The binder covers one edge of a β-sheet, together with the neighbouring helical surface, on a nicotinamide-nucleotide amidohydrolase family protein from Eubacteriales. The site offers exposed strand backbone, a patch of hydrophobic side chains and several lysines. The binder is an 88-residue minibinder that lays its first strand along this edge, with helices on either side.

Target sequence: MINVDIVKKLIDKKIRITTMESCTGGFLISSITDVEGASNITDGGFVTYSNKQKIAMGVSEETIKTYGVYSSETAAKMAEVCKIKMGSNIGIGVTGTLSNVDINNKDSVQGEVYFSIKYDEKPIVSKKINVPIDTRHEQKKFIVNSILKELDKLL

Starting binder sequence: SDAEEELVLELFGIDFDKADDEFDTYILTDGDRSYTVYPIVFGDNIYVISRDNNDPDSDPFDKDDYKFDTLDAQDDPTLDQLFAIAFN

This is the structural model for those sequences.
């Protein structure tokens, strides 16, 4: 399982990680803490489910106004803020919209999610993903898996 | 969005039906410089198409405002390869 492999690498390399999540609602940090020994590499994460809470946590209001809350710029700021607040080596920010089926019109709206990984002083890696039509639970798992795949490339 | 990815395929004449469904859109940032990068698997090649996000004269509808590179498809491109292509 990819989360087991990642947490093992983090423990072995003594790399600490934290997260700031929006649309994933805590699924990312939950996937990390599912692994025995995760307390060695994380103190936890943040769920900032509203613009107000993102701003209260230190995500620049100007960034959100200029680029929107569903943007690589906002995801990058979320990654930087959580990393700084926890004193971690890695911060991960994730923001976006989940896919919806419009029951009234039977139209589907595909979600778009941005995530960013800040690792020490390295350049930020951001990715936009399109979220498949599925239950919200499965969409969150898809997003988390995408994030963990990109994280693995940096370890 | 799907629309942005479809636009890039159309600009470069890449067949929508034959392109791999793994359309990744990366935004790679180093300091105040940022590039949008589309690594597109097509047959035995990876096409790496990129555009400078900080160029105010860049037109997303103009093919000439993108850089086009090719990698031999053996594995997924590494992040180091994508950074080198975008920032070179």
């Amino acid at each position: 399982m990819i989360n087991v492999d990642i947490v093992k690498k983090l423990i072995d390399k003594k790399i600490r990680i934290t997260t700031m999540e929006s649309c994933t609602g805590g699924f990312l940090i939950s996937s990390i803490t599912d692994v025995e020994g995760a307390s060695n590499i994380t103190d936890g994460g943040f769920v900032t489910y509203s613009n107000k809470q993102k701003i209260a946590m230190g995500v620049s209001e100007e960034t959100i106004k200029t680029y929107g809350v569903y943007s690589s710029e906002t995801a990058a700021k979320m990654a930087e803020v959580c990393k700084i607040k926890m004193g971690s080596n890695i911060g991960i920010g994730v923001t976006g919209t989940l896919s919806n089926v419009d029951i009234n019109n039977k139209d589907s709206v595909q979600g778009e999610v941005y995530f960013s990984i800040k690792y020490d002083e390295k350049p930020i890696v951001s990715k936009k993903i399109n979220v498949p039509i599925d239950t919200r639970h499965e969409q969150k798992k898809f997003i988390v898996n995408s994030i963990l795949k990109e994280l693995d490339k940096l370890l | 969005s799907d629309a942005e990815e479809e636009l890039v395929l159309e600009l470069f004449g890449i067949d929508f039906d034959k392109a791999d469904d793994e359309f990744d859109t990366y935004i790679l940032t180093d300091g105040d410089r940022s590039y949008t990068v589309y690594p597109i698997v097509f047959g035995d090649n990876i096409y790496v198409i990129s555009r400078d996000n900080n160029d105010p004269d860049s037109d997303p509808f103009d093919k000439d405002d993108y850089k086009f590179d090719t990698l031999d498809a053996q594995d997924d491109p590494t992040l180091d390869q994508l950074f080198a292509i975008a920032f070179n």

All structures and changes in binding described here are predictions, and none has been measured.

In the starting model, binder Thr25, Ile27 and Thr29 form backbone hydrogen bonds with target Lys128, Ser126 and Ile124, respectively. The binder's second helix lies over the target's Pro123, Val125 and Leu154, while its N-terminus and first helix reach toward target Glu112, Lys128 and Asn130.

## Position 29

What happens with T29V, in the binder's first strand?

Result: Predicted affinity falls. Val29 keeps the backbone hydrogen bond that Thr29 makes with target Ile124, so the contacts do not explain the loss. Valine has nearly the shape of threonine, with a methyl in place of the hydroxyl, which suggests that some polarity is useful here. The starting design remains the best design so far.

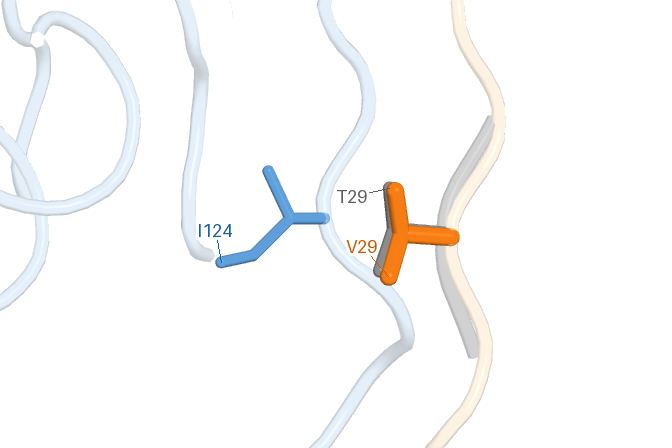
T29V beside target Ile124, with the old side chain in gray, the new one in orange and the target's residues in blue. Each close-up shows one of several predicted models, with close polar atoms joined by dashes; the text follows the consensus of the predictions, so the two can differ.

## Position 79

How does L79V, in the second helix, affect the complex?

Result: It is predicted to destabilize the complex and is set aside. Leu79 rests against target Val125, Lys153 and Leu154, whereas the shorter valine reaches only Val125 and Leu154. Lysine has a long hydrocarbon stem that can form part of a hydrophobic patch, and leucine probably has the reach to use it.

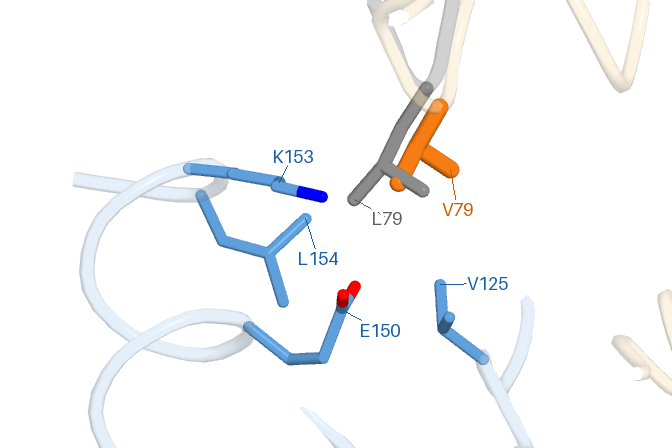
L79V with target Val125, Glu150, Lys153 and Leu154.

## Position 5

What follows from E5L, in the first helix?

Result: The replacement is predicted to be neutral and is not kept. Glu5 forms a salt bridge with target Lys128 and a hydrogen bond with target Asn130, while Leu5 has no lasting contact with the target. The binder's neighbouring Glu4 takes up a salt bridge with Lys128, however, which may make up for the loss.

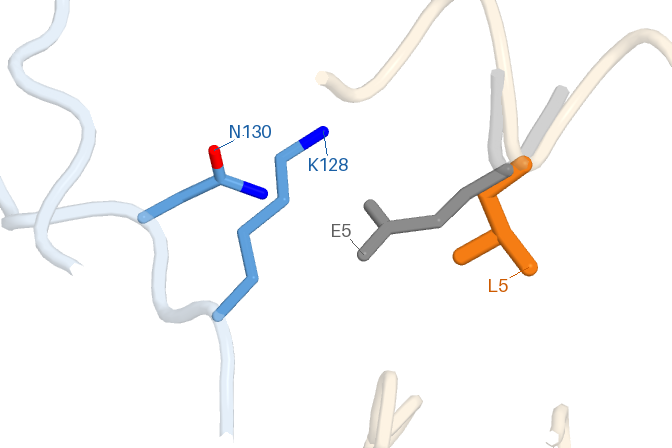
E5L with target Lys128 and Asn130.

## Position 30

What does D30V do in the first strand?

Result: Predicted affinity drops, and Asp30 stays. Valine still touches target Pro123, as aspartate does, but the binder shifts on the target. Binder Asp80 gains a salt bridge with target Lys122, while Asp2 loses its hydrogen bond to target Asn130, and Glu5 and the Thr25 backbone both let go of target Lys128. A nonpolar residue here seems to disturb the seating of the whole binder.

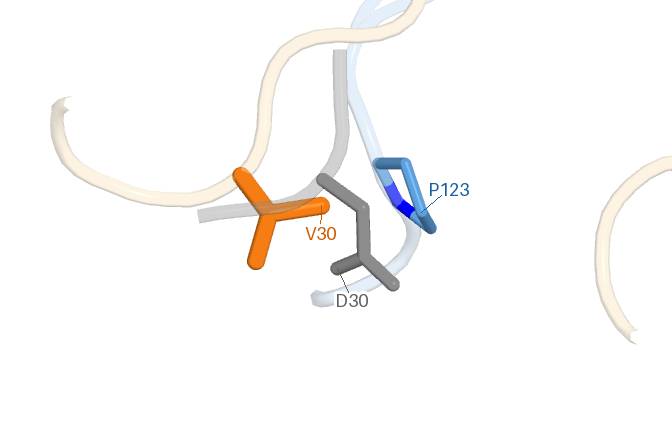
D30V beside target Pro123.

## Position 30 again

How does D30R fare at the same place?

Result: It is predicted to be strongly deleterious and is discarded. Where Asp30 sits against target Pro123, the arginine variant cannot be placed on the target with any certainty, so its contacts cannot be read. Valine and arginine both remove a small acidic side chain, which may suit this lysine-rich surface. Reversing the charge and adding bulk could account for the larger loss.

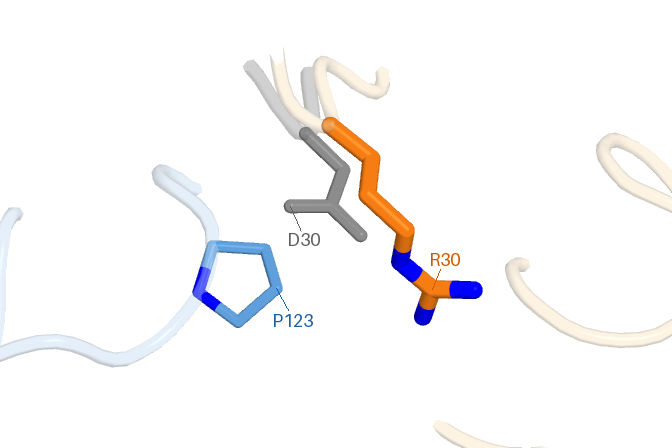
D30R beside target Pro123.

## Position 2

What is the effect of D2L, in the N-terminal loop?

Result: Predicted affinity is about unchanged, so the starting design stands. Asp2 hydrogen-bonds to target Asn130, whereas Leu2 lies against target Gln110 and Asn130. Farther along, the backbone bond between binder Thr29 and target Ile124 is lost. The new packing may roughly offset the lost polar interactions.

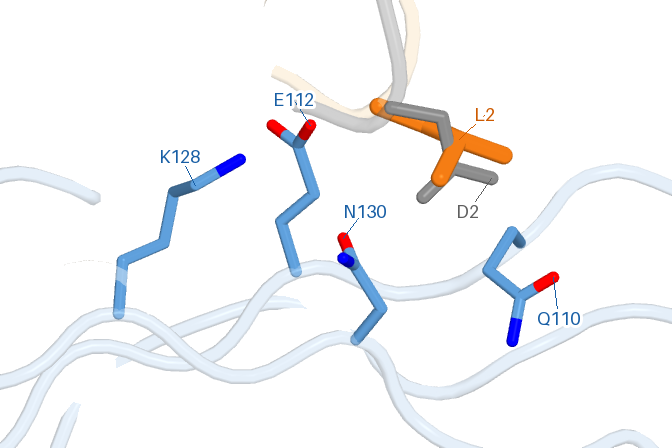
D2L with target Gln110, Glu112, Lys128 and Asn130.

## Positions 1, 5 and 26

What comes of S1Y + E5R + Y26T, spanning the N-terminus, first helix and first strand?

Result: Predicted affinity falls sharply, and none of these is kept. The variant has no dependable binding arrangement. In the starting design, the Ser1 backbone bonds to target Glu112, and Glu5 engages target Lys128 and Asn130. Tyr26 lies against target Val125, Lys127 and Glu150 and hydrogen-bonds to Glu150 and Lys153.

Threonine is too short to span what that tyrosine covers, and arginine puts a positive charge where Lys128 had an acidic partner. Either could hurt, but the loss cannot be assigned to a single replacement.

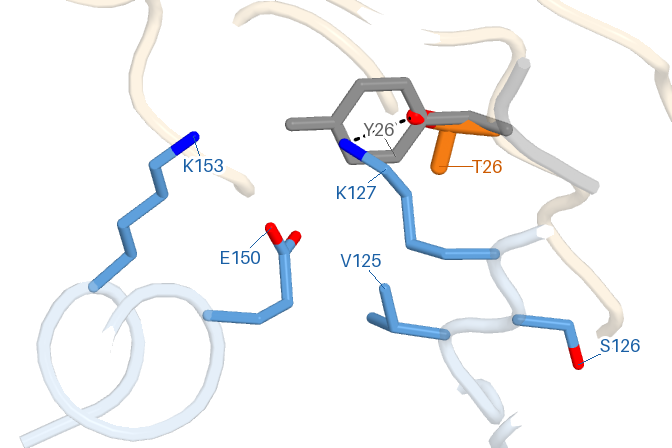
Y26T with target Val125, Ser126, Lys127, Glu150 and Lys153.

## Positions 26, 27 and 83

What about Y26H + I27S + F83I, in the first strand and second helix?

Result: The combination is predicted to destabilize the complex greatly and is dropped. The model leaves the position of this binder uncertain. Beforehand, Tyr26 bridges the target's strand and helix, Ile27 touches target Ser72 while pairing with the Ser126 backbone, and Phe83 covers target Pro123 and Val125. Every new side chain is smaller, so the interface plausibly loses much of its packing, though the share of each is unknown.

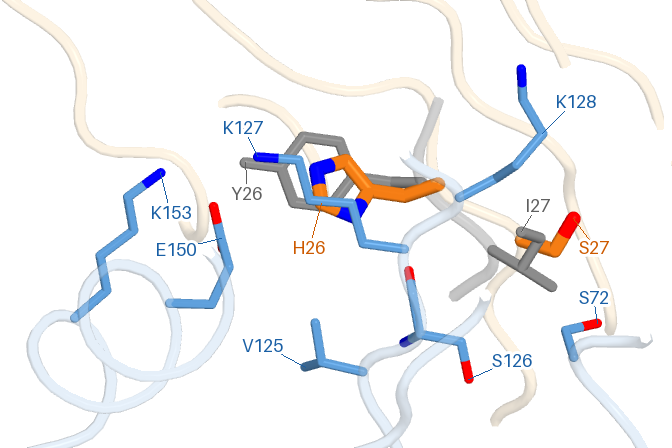
Y26H + I27S, with the variant laid onto the earlier design's pose, near target Ser72, Val125, Ser126, Lys127, Glu150 and Lys153.

## Position 79 again

What does L79S do in the second helix?

Result: Predicted affinity declines, and leucine is retained. Ser79 only grazes target Val125 and Leu154 and misses Lys153, all of which Leu79 contacts. Together with the valine variant, this suggests that the patch needs a nonpolar side chain long enough to fill it.

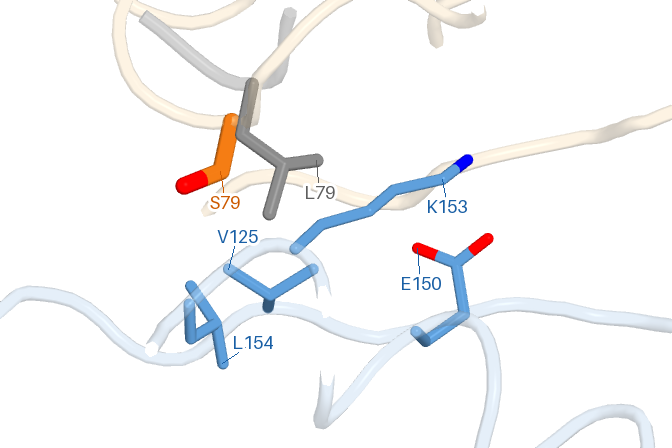
L79S with target Val125, Glu150, Lys153 and Leu154.

## Position 7

How does the design respond to L7Q, in the first helix?

Result: The replacement is predicted to be beneficial, and this variant becomes the best design so far. Neither leucine nor glutamine has a persistent contact with the target, so the interface offers no direct explanation. Removing a large hydrophobic side chain may suit the binder's own helix or its surroundings.

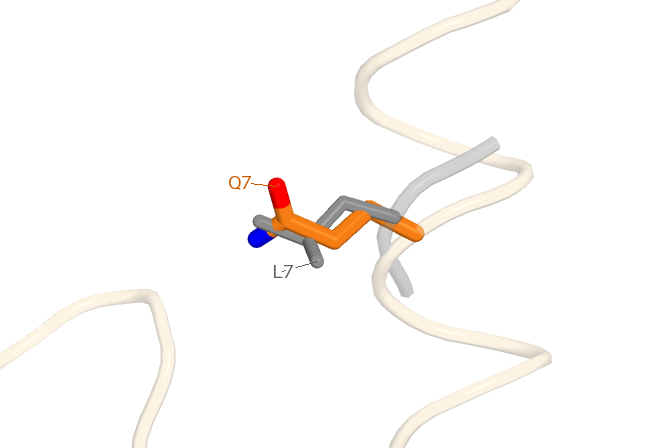
L7Q, with no target residue close enough to be drawn.

## Position 6

What happens when E6K is added next door?

Result: Predicted affinity rises, and Lys6 is carried forward with Gln7. Neither Glu6 nor Lys6 engages the target steadily, and a backbone hydrogen bond from binder Ser1 to target Lys128, present in the preceding design, disappears. The contacts do not account for the gain. One possibility is that lysine eases repulsion within this very acidic helix.

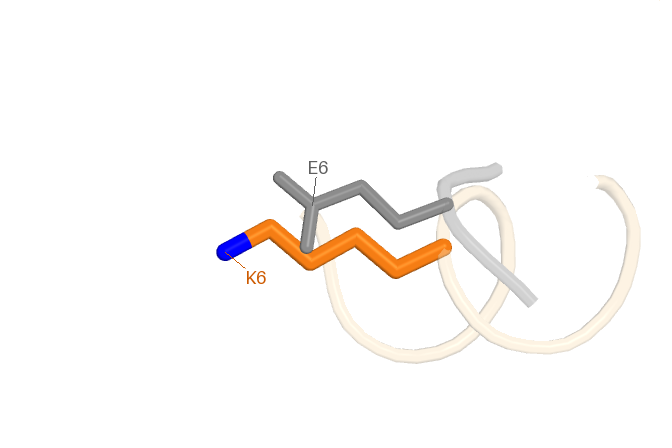
E6K, with no target residue near enough to show.

## Position 77

What does P77Y do in the loop before the second helix?

Result: It is predicted to stabilize the complex and joins the best design so far. Pro77 makes no regular contact with the target, but Tyr77 lies against target Lys153 and hydrogen-bonds to it. Binder Leu79 also gains a backbone bond with Lys153, and binder Asp80 a salt bridge with target Lys122.

There are costs: binder Asp24 comes near the like-charged target Glu150, Ser1 loses its backbone bonds to target Glu112 and Asn130, and Asp2 loses its bond to Asn130. The firmer hold around Lys153 appears to outweigh these, perhaps helped by a loop freed from proline's constraint.

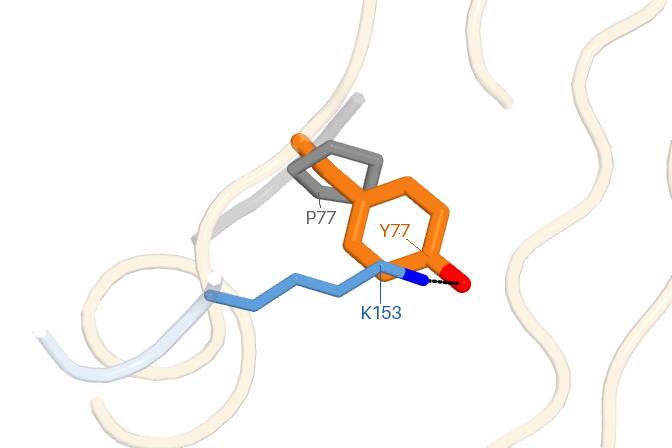
P77Y beside target Lys153, with the old binder laid onto the new pose.

## Position 87

How does F87L, near the end of the second helix, compare?

Result: It is predicted to be deleterious, so Phe87 stays. Both side chains touch target Pro123, and the contacts alone do not separate them. Aromatic rings often stack well on proline, and leucine may provide a poorer surface.

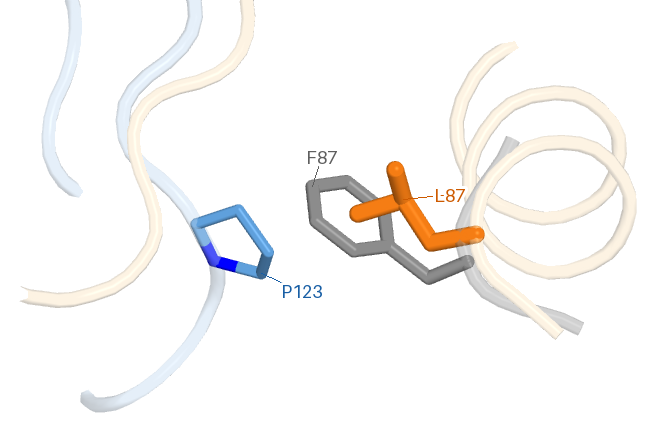
F87L beside target Pro123.

## Position 7 again

What changes with Q7A, in the first helix?

Result: Predicted affinity holds about level, and Gln7 is kept. Alanine, like glutamine, stays clear of steady contact with the target. The earlier gain at this position therefore probably owes more to losing leucine than to glutamine's amide.

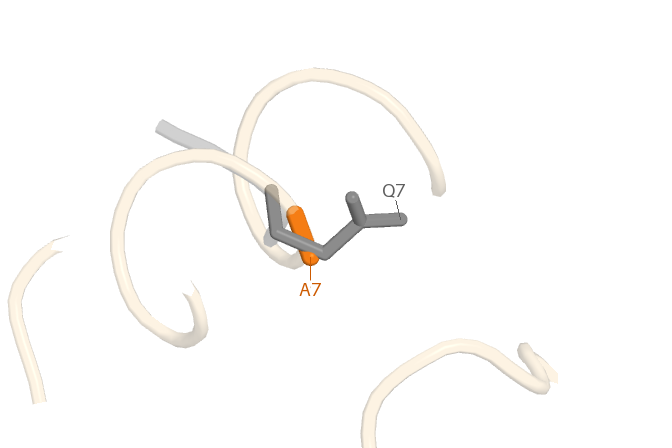
Q7A, with no target residue close enough to be drawn.

## Positions 15, 42 and 45

What is the outcome of D15E + F42K + N45T, in a loop, the second strand and the third strand, respectively?

Result: Predicted affinity increases, and all three are adopted. None of these positions holds a contact with the target before or after, yet the interface adjusts. Binder Ser1 regains its backbone bond to target Glu112, and Glu4 forms a salt bridge with target Lys128. Binder Asp24 settles against target Lys127 and no longer crowds Glu150. Meanwhile, the hydrogen bonds from Tyr77 and the Leu79 backbone to target Lys153 are lost. The effect is presumably indirect, through the binder's own structure, and no single replacement can be credited.

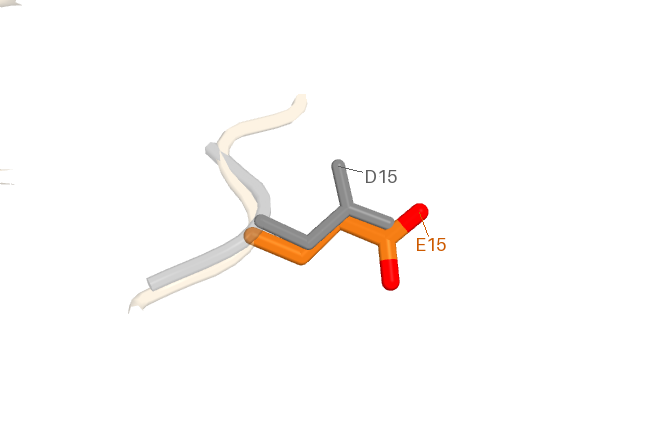
D15E, with the old binder laid onto the new pose and no target residue close enough to be drawn.

## The design as a whole

The best design overall carries E6K + L7Q + D15E + F42K + N45T + P77Y. It is predicted to bind far better than the starting design, and its interface is modelled with confidence.

Final binder sequence: SDAEEKQVLELFGIEFDKADDEFDTYILTDGDRSYTVYPIVKGDTIYVISRDNNDPDSDPFDKDDYKFDTLDAQDDYTLDQLFAIAFN

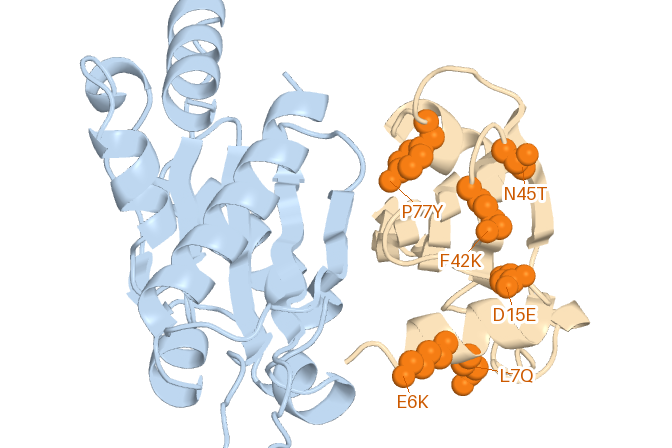
The final complex, with the target in pale blue, the binder in pale orange and the side chains that differ from the start as orange spheres.

The predictions favor a binder that pairs its strand with target Ile124, Ser126 and Lys128, here through Thr29, Ile27 and Thr25. Around that pairing, the models retain large hydrophobic side chains: binder Leu28, Leu79 and Phe83 over target Val125, with Phe83 also covering Pro123 and Leu79 reaching Lys153 and Leu154. Binder Tyr26 adds a ring for packing and hydrogen bonds to target Glu150 and Lys153, though it is never replaced alone. Acidic partners meet the target's lysines, Asp24 for Lys127 and Glu4 or Glu5 for Lys128.

The predictions also favor threonine over valine at binder position 29, phenylalanine over leucine at 87 and tyrosine over proline at 77, although neither Phe87 nor Tyr77 is among the final model's steady contacts. They disfavor shortening Leu79, exchanging Asp30 for valine or arginine, and shrinking several central side chains at once. Binder positions 2 and 5 each tolerate leucine. Overall, the predictions favor leaving the central contacts intact and refining the binder at positions around and away from them.